Designing a minibinder against a Prevotella 4'-phosphopantetheinyl transferase domain

The target is a 4'-phosphopantetheinyl transferase domain-containing protein from Prevotella, and the sequence used may be just one domain of it.

Target sequence: MLIYLNSLADDILLGLYRIGKGREEEKRGEQELLVEMLCSEVELSHNEDGKPLVEGYNISISHTKGYVAIILSKKHQVGIDIEYRSERVKRISKRFLRSDEHFTETEDLLTVWCVKETIYKLFSEDHLTYQDMKVDIQNKIATNLMKSRDVTFVIASTHEYILTYAWL

Starting binder, 70 residues: MSREERREFLKYLRKFLEIGRELGKIVKKSGKKSLEFEVDFNGYVARIEVEYNPQLDIVQVFLEIKEAEQ

Co-folded model of the target and the binder:
């Protein structure tokens, strides 16, 4: 079921869909959302790395507990990630934080994790590690350190999840 | 939702996004921060908000559609 649709700039479209549990519900939900976003039946496929592909579009997809999010553009490379809120991010924080990133609160940790997933997908050709990315929550800037390139990201959150997205 | 109802819904969704983008140009030029309105159609309520985000220099069209309470 569609929750909202957001048209960004002149050709960037973001959709959010409530879904049921399990892989089949995730696949059904993402296909249904994609059809609604494009107002047509479309074929969704994946490359060898599992990246989603739709003819004529740059696309990024993310699932979390109860939700699927899609961002599309004809002109822009795009990235999106959605993360259901939980304390589990604390247990993996050392895995994704850089030594110069000093975040301890769950909210900040989840934000950094979500942003790094977004940036990874945005620069999919670069195959970034977590340490190749640095996040500045205050200024909403993430840096691809491999290319010395800054990107502004957007945060949209509720009491259930954090959603982040970016485009080039 | 029936196949015909879904097709009609998608047609309106497309039109609302197009209108919202045009209103966004006006919102940007006028100096207003946003416009918002609701419409009822075919047992659904659509809330539309058109907002200029100056930090990103973009117009955002938020369209939320819910089934009307029965």

The site takes in the target's N-terminal strand residues from Leu2 to Ala9, a helix end and loop from Val35 to Glu41, and C-terminal residues including Lys140, Thr152, Val154, Tyr165 and Trp167. All structures and binding outcomes here are computed rather than measured. The starting binder cannot be placed on the target with confidence. Each round makes its replacements in the working design, the best binder up to that point.

Round 1. With Leu17→Met and Ile58→Tyr, the variant is predicted to bind far more strongly than the starting design. It now has a defined pose: Met17, in the binder's first helix, lies against target Leu5 and Ser7, and Tyr58, in its third strand, against target Leu8 and Trp167. Both plausibly add nonpolar contact, though their shares cannot be separated. Both are carried forward.

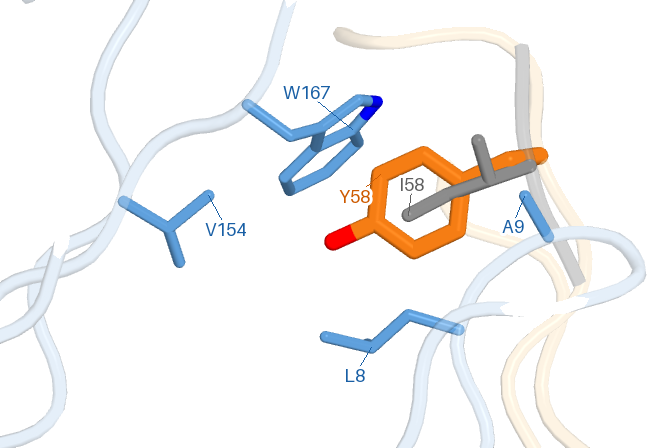
Ile58→Tyr beside target Leu8, Ala9, Val154 and Trp167, with the old side chain gray, the new one orange and target residues blue. Only one of the repeated predictions is pictured each time, with dashes for its possible hydrogen bonds; some don't hold up in repeat predictions, and the text doesn't count them.

Round 2. The Val59→Ile form performs better than the working design in the prediction. In the third strand, Val59 makes a backbone hydrogen bond with target Ala9, whereas Ile59 only grazes target Ser7, Leu8 and Ala9. Binder Arg7 gains contact with target Cys39, but the local contacts do not explain the improvement. Ile59 is kept.

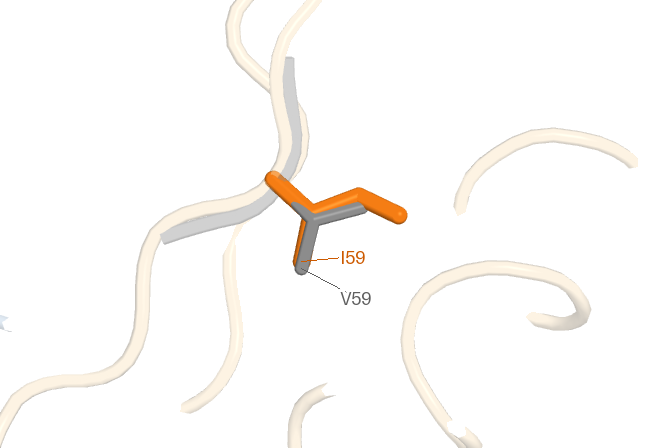
Val59→Ile, with no target residue near enough to be drawn.

Round 3. Arg14→Lys with Glu64→Arg is a predicted winner for binding. In the first helix, Lys14 keeps the arginine's hydrogen bond to the target Met37 backbone and adds contact with target Cys39. In the third strand, Glu64 only brushes target Ile3 and Tyr4, while Arg64 rests on Tyr4, as suits a long cationic side chain beside an aromatic ring. Either could account for the gain, and both are kept.

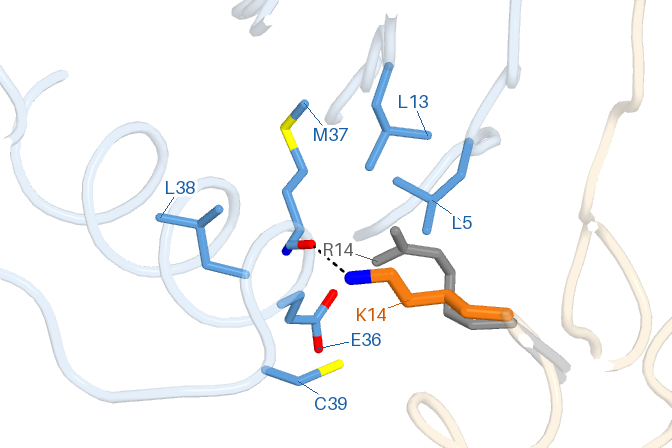
Arg14→Lys near target Glu36, Met37, Leu38 and Cys39.

Round 4. With Gln55→Leu and Phe62→Arg, the binder is expected to rank below the working design. Loop residue 55 gives up a faint contact with target Lys140. Phe62, in the third strand, covers target Tyr4 and Asn6; Arg62 reaches only Tyr4, and binder Gln60 takes up Asn6 with a hydrogen bond. Losing the ring may be the cost, though this round does not isolate it. Neither replacement is kept.

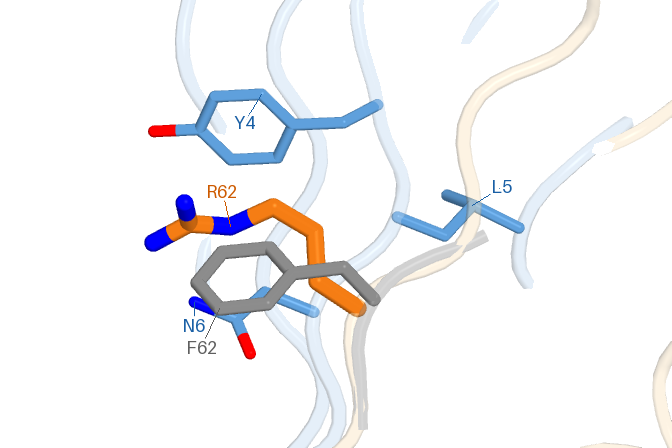
Phe62→Arg beside target Tyr4, Leu5 and Asn6.

Round 5. With Arg7→Tyr and Gln60→Met, predicted binding holds about steady. Arg7, in the first helix, touches target Cys39 and Ser40 and forms a salt bridge with Glu41; Tyr7 leans on target Val35 instead. In the third strand, Met60 meets target Leu8 just as Gln60 does. The salt bridge therefore seems dispensable in this combination. The working design is unchanged.

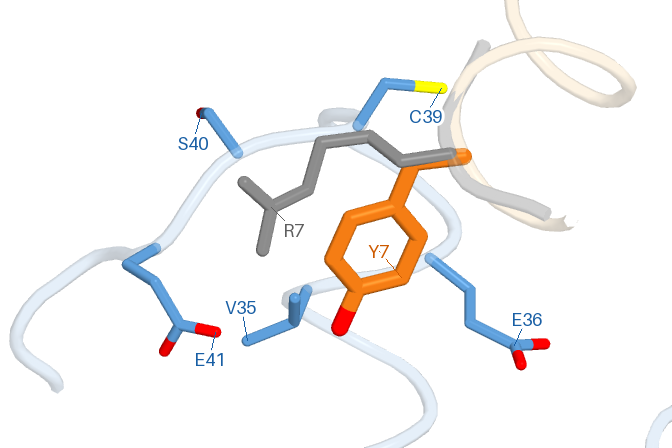
Arg7→Tyr near target Val35, Cys39, Ser40 and Glu41.

Round 6. The variant with Val61→Pro and Arg64→Tyr is predicted to bind far less strongly than the working design. It has no reliable pose. Val61 normally pairs backbone to backbone with target Ser7, and Arg64 lies on target Tyr4. Proline lacks an amide hydrogen and fits strands poorly, so broken pairing is a likely cause, although Tyr64 may contribute. Both are dropped.

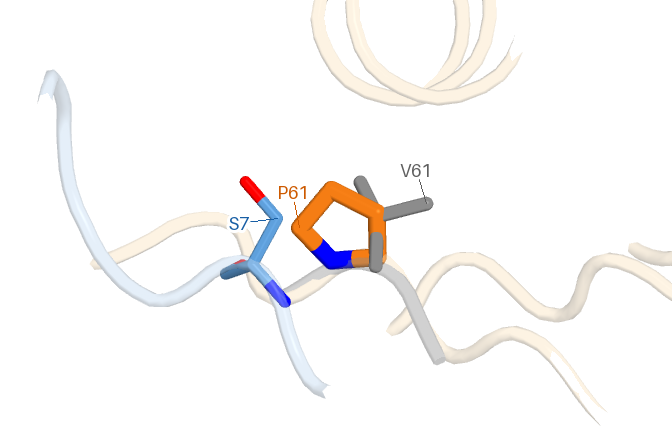
Val61→Pro beside target Ser7, with the variant laid onto the earlier design's pose.

Round 7. The form with Arg21→Glu and Leu56→Met is computed to perform far worse than the working design. From the first helix, Arg21 hydrogen-bonds to the side chain and backbone of target Ser7 and touches Ala9. Glu21 keeps only the side-chain bond, as expected for a carboxylate, which cannot donate to a backbone carbonyl. Loop residue Met56 extends the leucine's contact with target Thr152 to Val154 and Trp167, while binder Arg7 loses target Cys39. The arginine's removal is a plausible but unproven cause. Neither is kept.

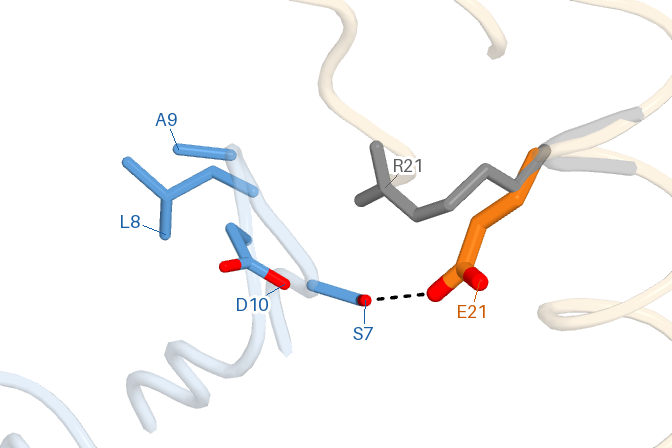
Arg21→Glu beside target Ser7, Leu8, Ala9 and Asp10.

Round 8. Leu56→His is a predicted loser for binding. Both side chains reach target Thr152 from the binder's loop. Elsewhere, binder Arg7 shifts from target Cys39 to Val35, and binder Ile65 gains contact with target Leu2 and backbone pairing with Ile3. The polar ring may suit this spot less than leucine, but the contacts give no clear reason. Leu56 stays.

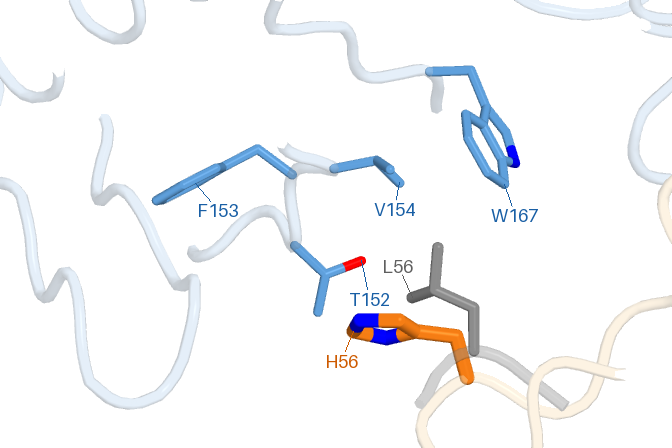
Leu56→His near target Thr152, Phe153, Val154 and Trp167.

Round 9. With Leu10→Phe and Ile59→Phe, the binder is expected to rank far below the working design. In the first helix, Phe10 keeps the leucine's contact with target Glu36 and adds Leu2, while Phe59 merely skims target Ser7. Binder Leu56 and Tyr58 lose target Thr152 and Trp167, respectively, which suggests that the extra bulk shifts the binder. Both are dropped.

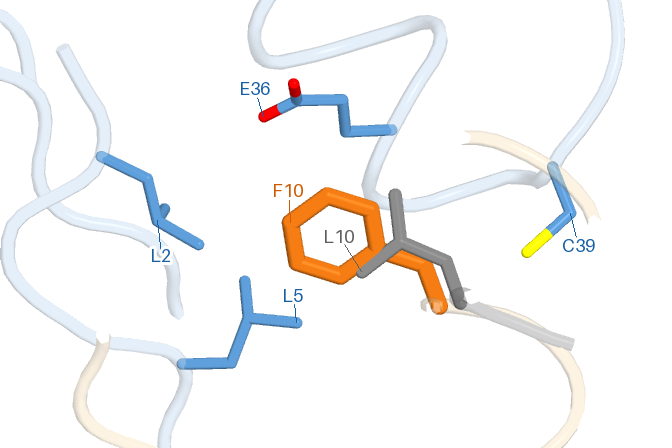
Leu10→Phe near target Leu2, Leu5, Glu36 and Cys39.

Round 10. With Lys11→Glu and Gln60→Gly, predicted binding weakens sharply. No dependable pose remains. In the working design, Lys11 in the first helix touches target Cys39, and Gln60 touches target Leu8. Glu11 brings negative charge toward an acidic stretch of the target, and Gly60 removes a side chain and may loosen the strand. Either could be responsible, and neither is kept.

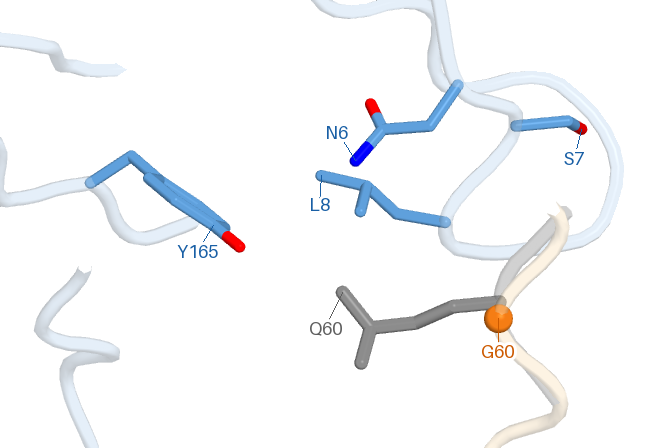
Gln60→Gly beside target Asn6, Ser7, Leu8 and Tyr165.

Round 11. The variant with Arg7→Lys and Lys11→Asn is predicted to bind less strongly than the working design. Neither new side chain keeps a lasting contact, so their hold on the target's Cys39–Glu41 loop goes. Binder Lys14 and Arg21 also lose their hydrogen bonds to the target backbone, while binder Leu13 meets target Leu2 and Glu36. The first helix appears to settle differently with these shorter side chains. Both are dropped.

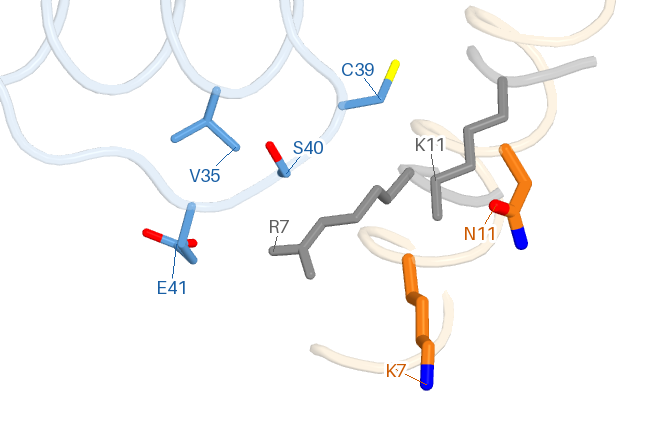
Arg7→Lys and Lys11→Asn near target Val35, Cys39, Ser40 and Glu41.

Round 12. The Phe62→Tyr form is computed to perform on a par with the working design. The ring still covers target Tyr4 and Asn6, and Tyr62 adds a hydrogen bond to Asn6. That bond may do no more than replace one with water. Phe62 stays.

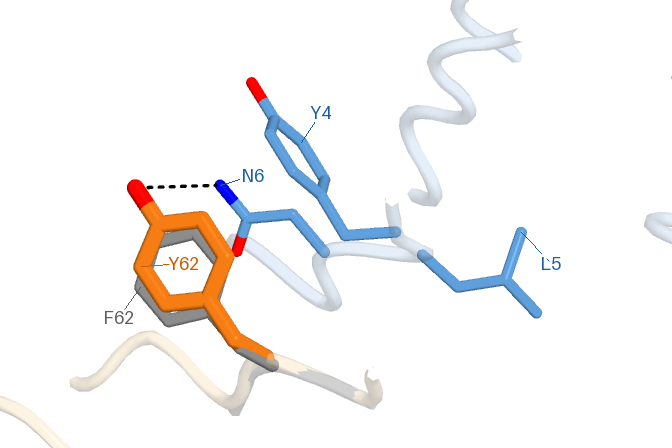
Phe62→Tyr beside target Tyr4, Leu5 and Asn6.

Round 13. Tyr58→Asp comes out roughly neutral for predicted binding. Tyr58 rests on target Trp167, whereas Asp58 only brushes target Ala9, and binder Leu56 loses target Thr152. New contacts may compensate: binder Lys14, Met17 and Ile65 meet target Leu5, Asn6 and Leu2, respectively. The tyrosine ring seems inessential, but the working design is unchanged.

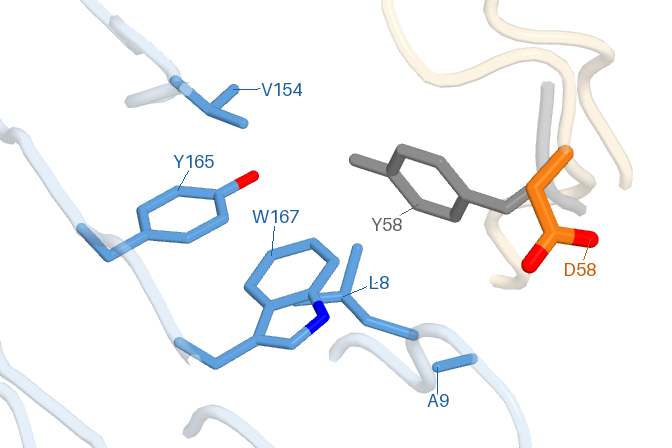
Tyr58→Asp near target Leu8, Ala9, Val154, Tyr165 and Trp167.

Round 14. With Asn42→Lys and Tyr58→Leu, the binder is expected to rank far above the working design. Loop position 42 has no stable target contact before or after. Leu58 keeps target Trp167 and adds Val154, suggesting that a branched aliphatic side chain fits this patch well. Binder Gln55 gains a hydrogen bond to the target Gln138 backbone, Leu56 moves from target Thr152 to Lys140, and Met17 picks up target Asn6. An indirect effect of Lys42 cannot be excluded. Both are carried forward.

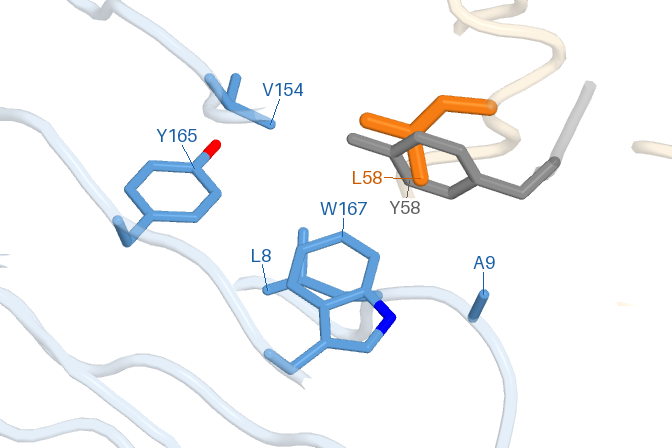
Tyr58→Leu near target Leu8, Ala9, Val154, Tyr165 and Trp167.

Round 15. With Arg21→Pro and Gln55→Asp, predicted binding weakens. Pro21 loses the arginine's contacts with target Ser7 and Ala9 and may distort the helix, while Asp55 loses the bond to target Gln138. Binder Leu56, Leu58 and Gln60 also let go of target Lys140, Val154 and Leu8, respectively, though Leu58 gains Leu8. Both replacements remove a side-chain hydrogen-bond donor, and both are dropped.

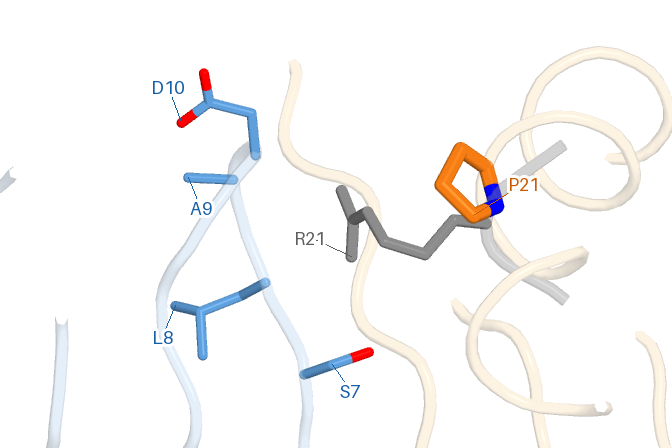
Arg21→Pro beside target Ser7, Leu8, Ala9 and Asp10.

Round 16. The Phe62→Gln variant is predicted to bind less strongly than the working design. Like arginine in round 4, Gln62 keeps target Tyr4 but loses Asn6, which binder Gln60 then hydrogen-bonds. Binder Met17, Gln55 and Leu56 also lose contacts gained in round 14. With tyrosine tolerated here, an aromatic ring appears to be what matters. Phe62 stays.

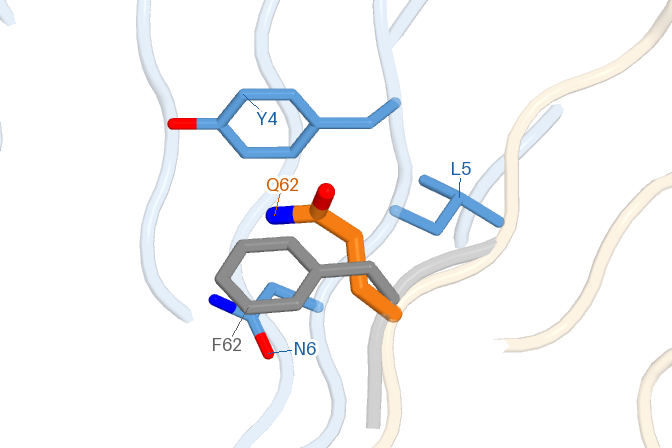
Phe62→Gln beside target Tyr4, Leu5 and Asn6.

The best design overall comes from round 14. It differs from the start by Arg14→Lys, Leu17→Met, Asn42→Lys, Ile58→Leu, Val59→Ile and Glu64→Arg, has a confidently modelled interface, and is predicted to bind far better.

Final sequence: MSREERREFLKYLKKFMEIGRELGKIVKKSGKKSLEFEVDFKGYVARIEVEYNPQLDLIQVFLRIKEAEQ

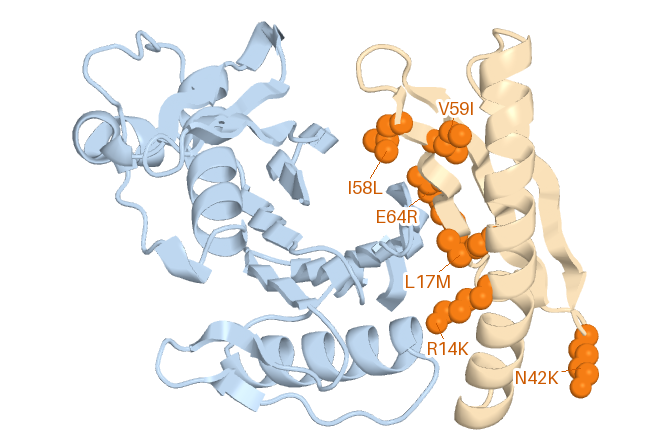
The final complex, with the target pale blue, the binder pale orange and side chains that differ from the start as orange spheres.

The predictions favor a binder that pairs a strand with the target's N-terminal strand and lays a helix alongside. Binder Val61 and Leu63 make backbone hydrogen bonds to target Ser7 and Leu5. Around them, the favored side chains are an aromatic ring at 62 over target Tyr4 and Asn6, arginine at 64 on Tyr4, glutamine or possibly methionine at 60 against Leu8, and isoleucine at 59. Leucines at 56 and 58 cover the target's Lys140, Val154 and Trp167 patch, with binder Gln55 bonding to the Gln138 backbone.

On the helix, the predictions favor Met17 against target Leu5 to Ser7 and Leu10 against target Glu36. Long, positively charged side chains do the rest: binder Arg6, Arg7, Lys11 and Lys14 face the target's Glu36–Glu41 stretch, and Arg21 bonds to target Ser7.

The clearest things to avoid are glutamine at binder position 62 and histidine at 56, each predicted to weaken binding by itself. Paired replacements also argue, less directly, against proline or glycine in the pairing strand, acidic residues at 11, 21 or 55, proline at 21, shorter side chains at 7 and 11, and phenylalanine at 10 and 59.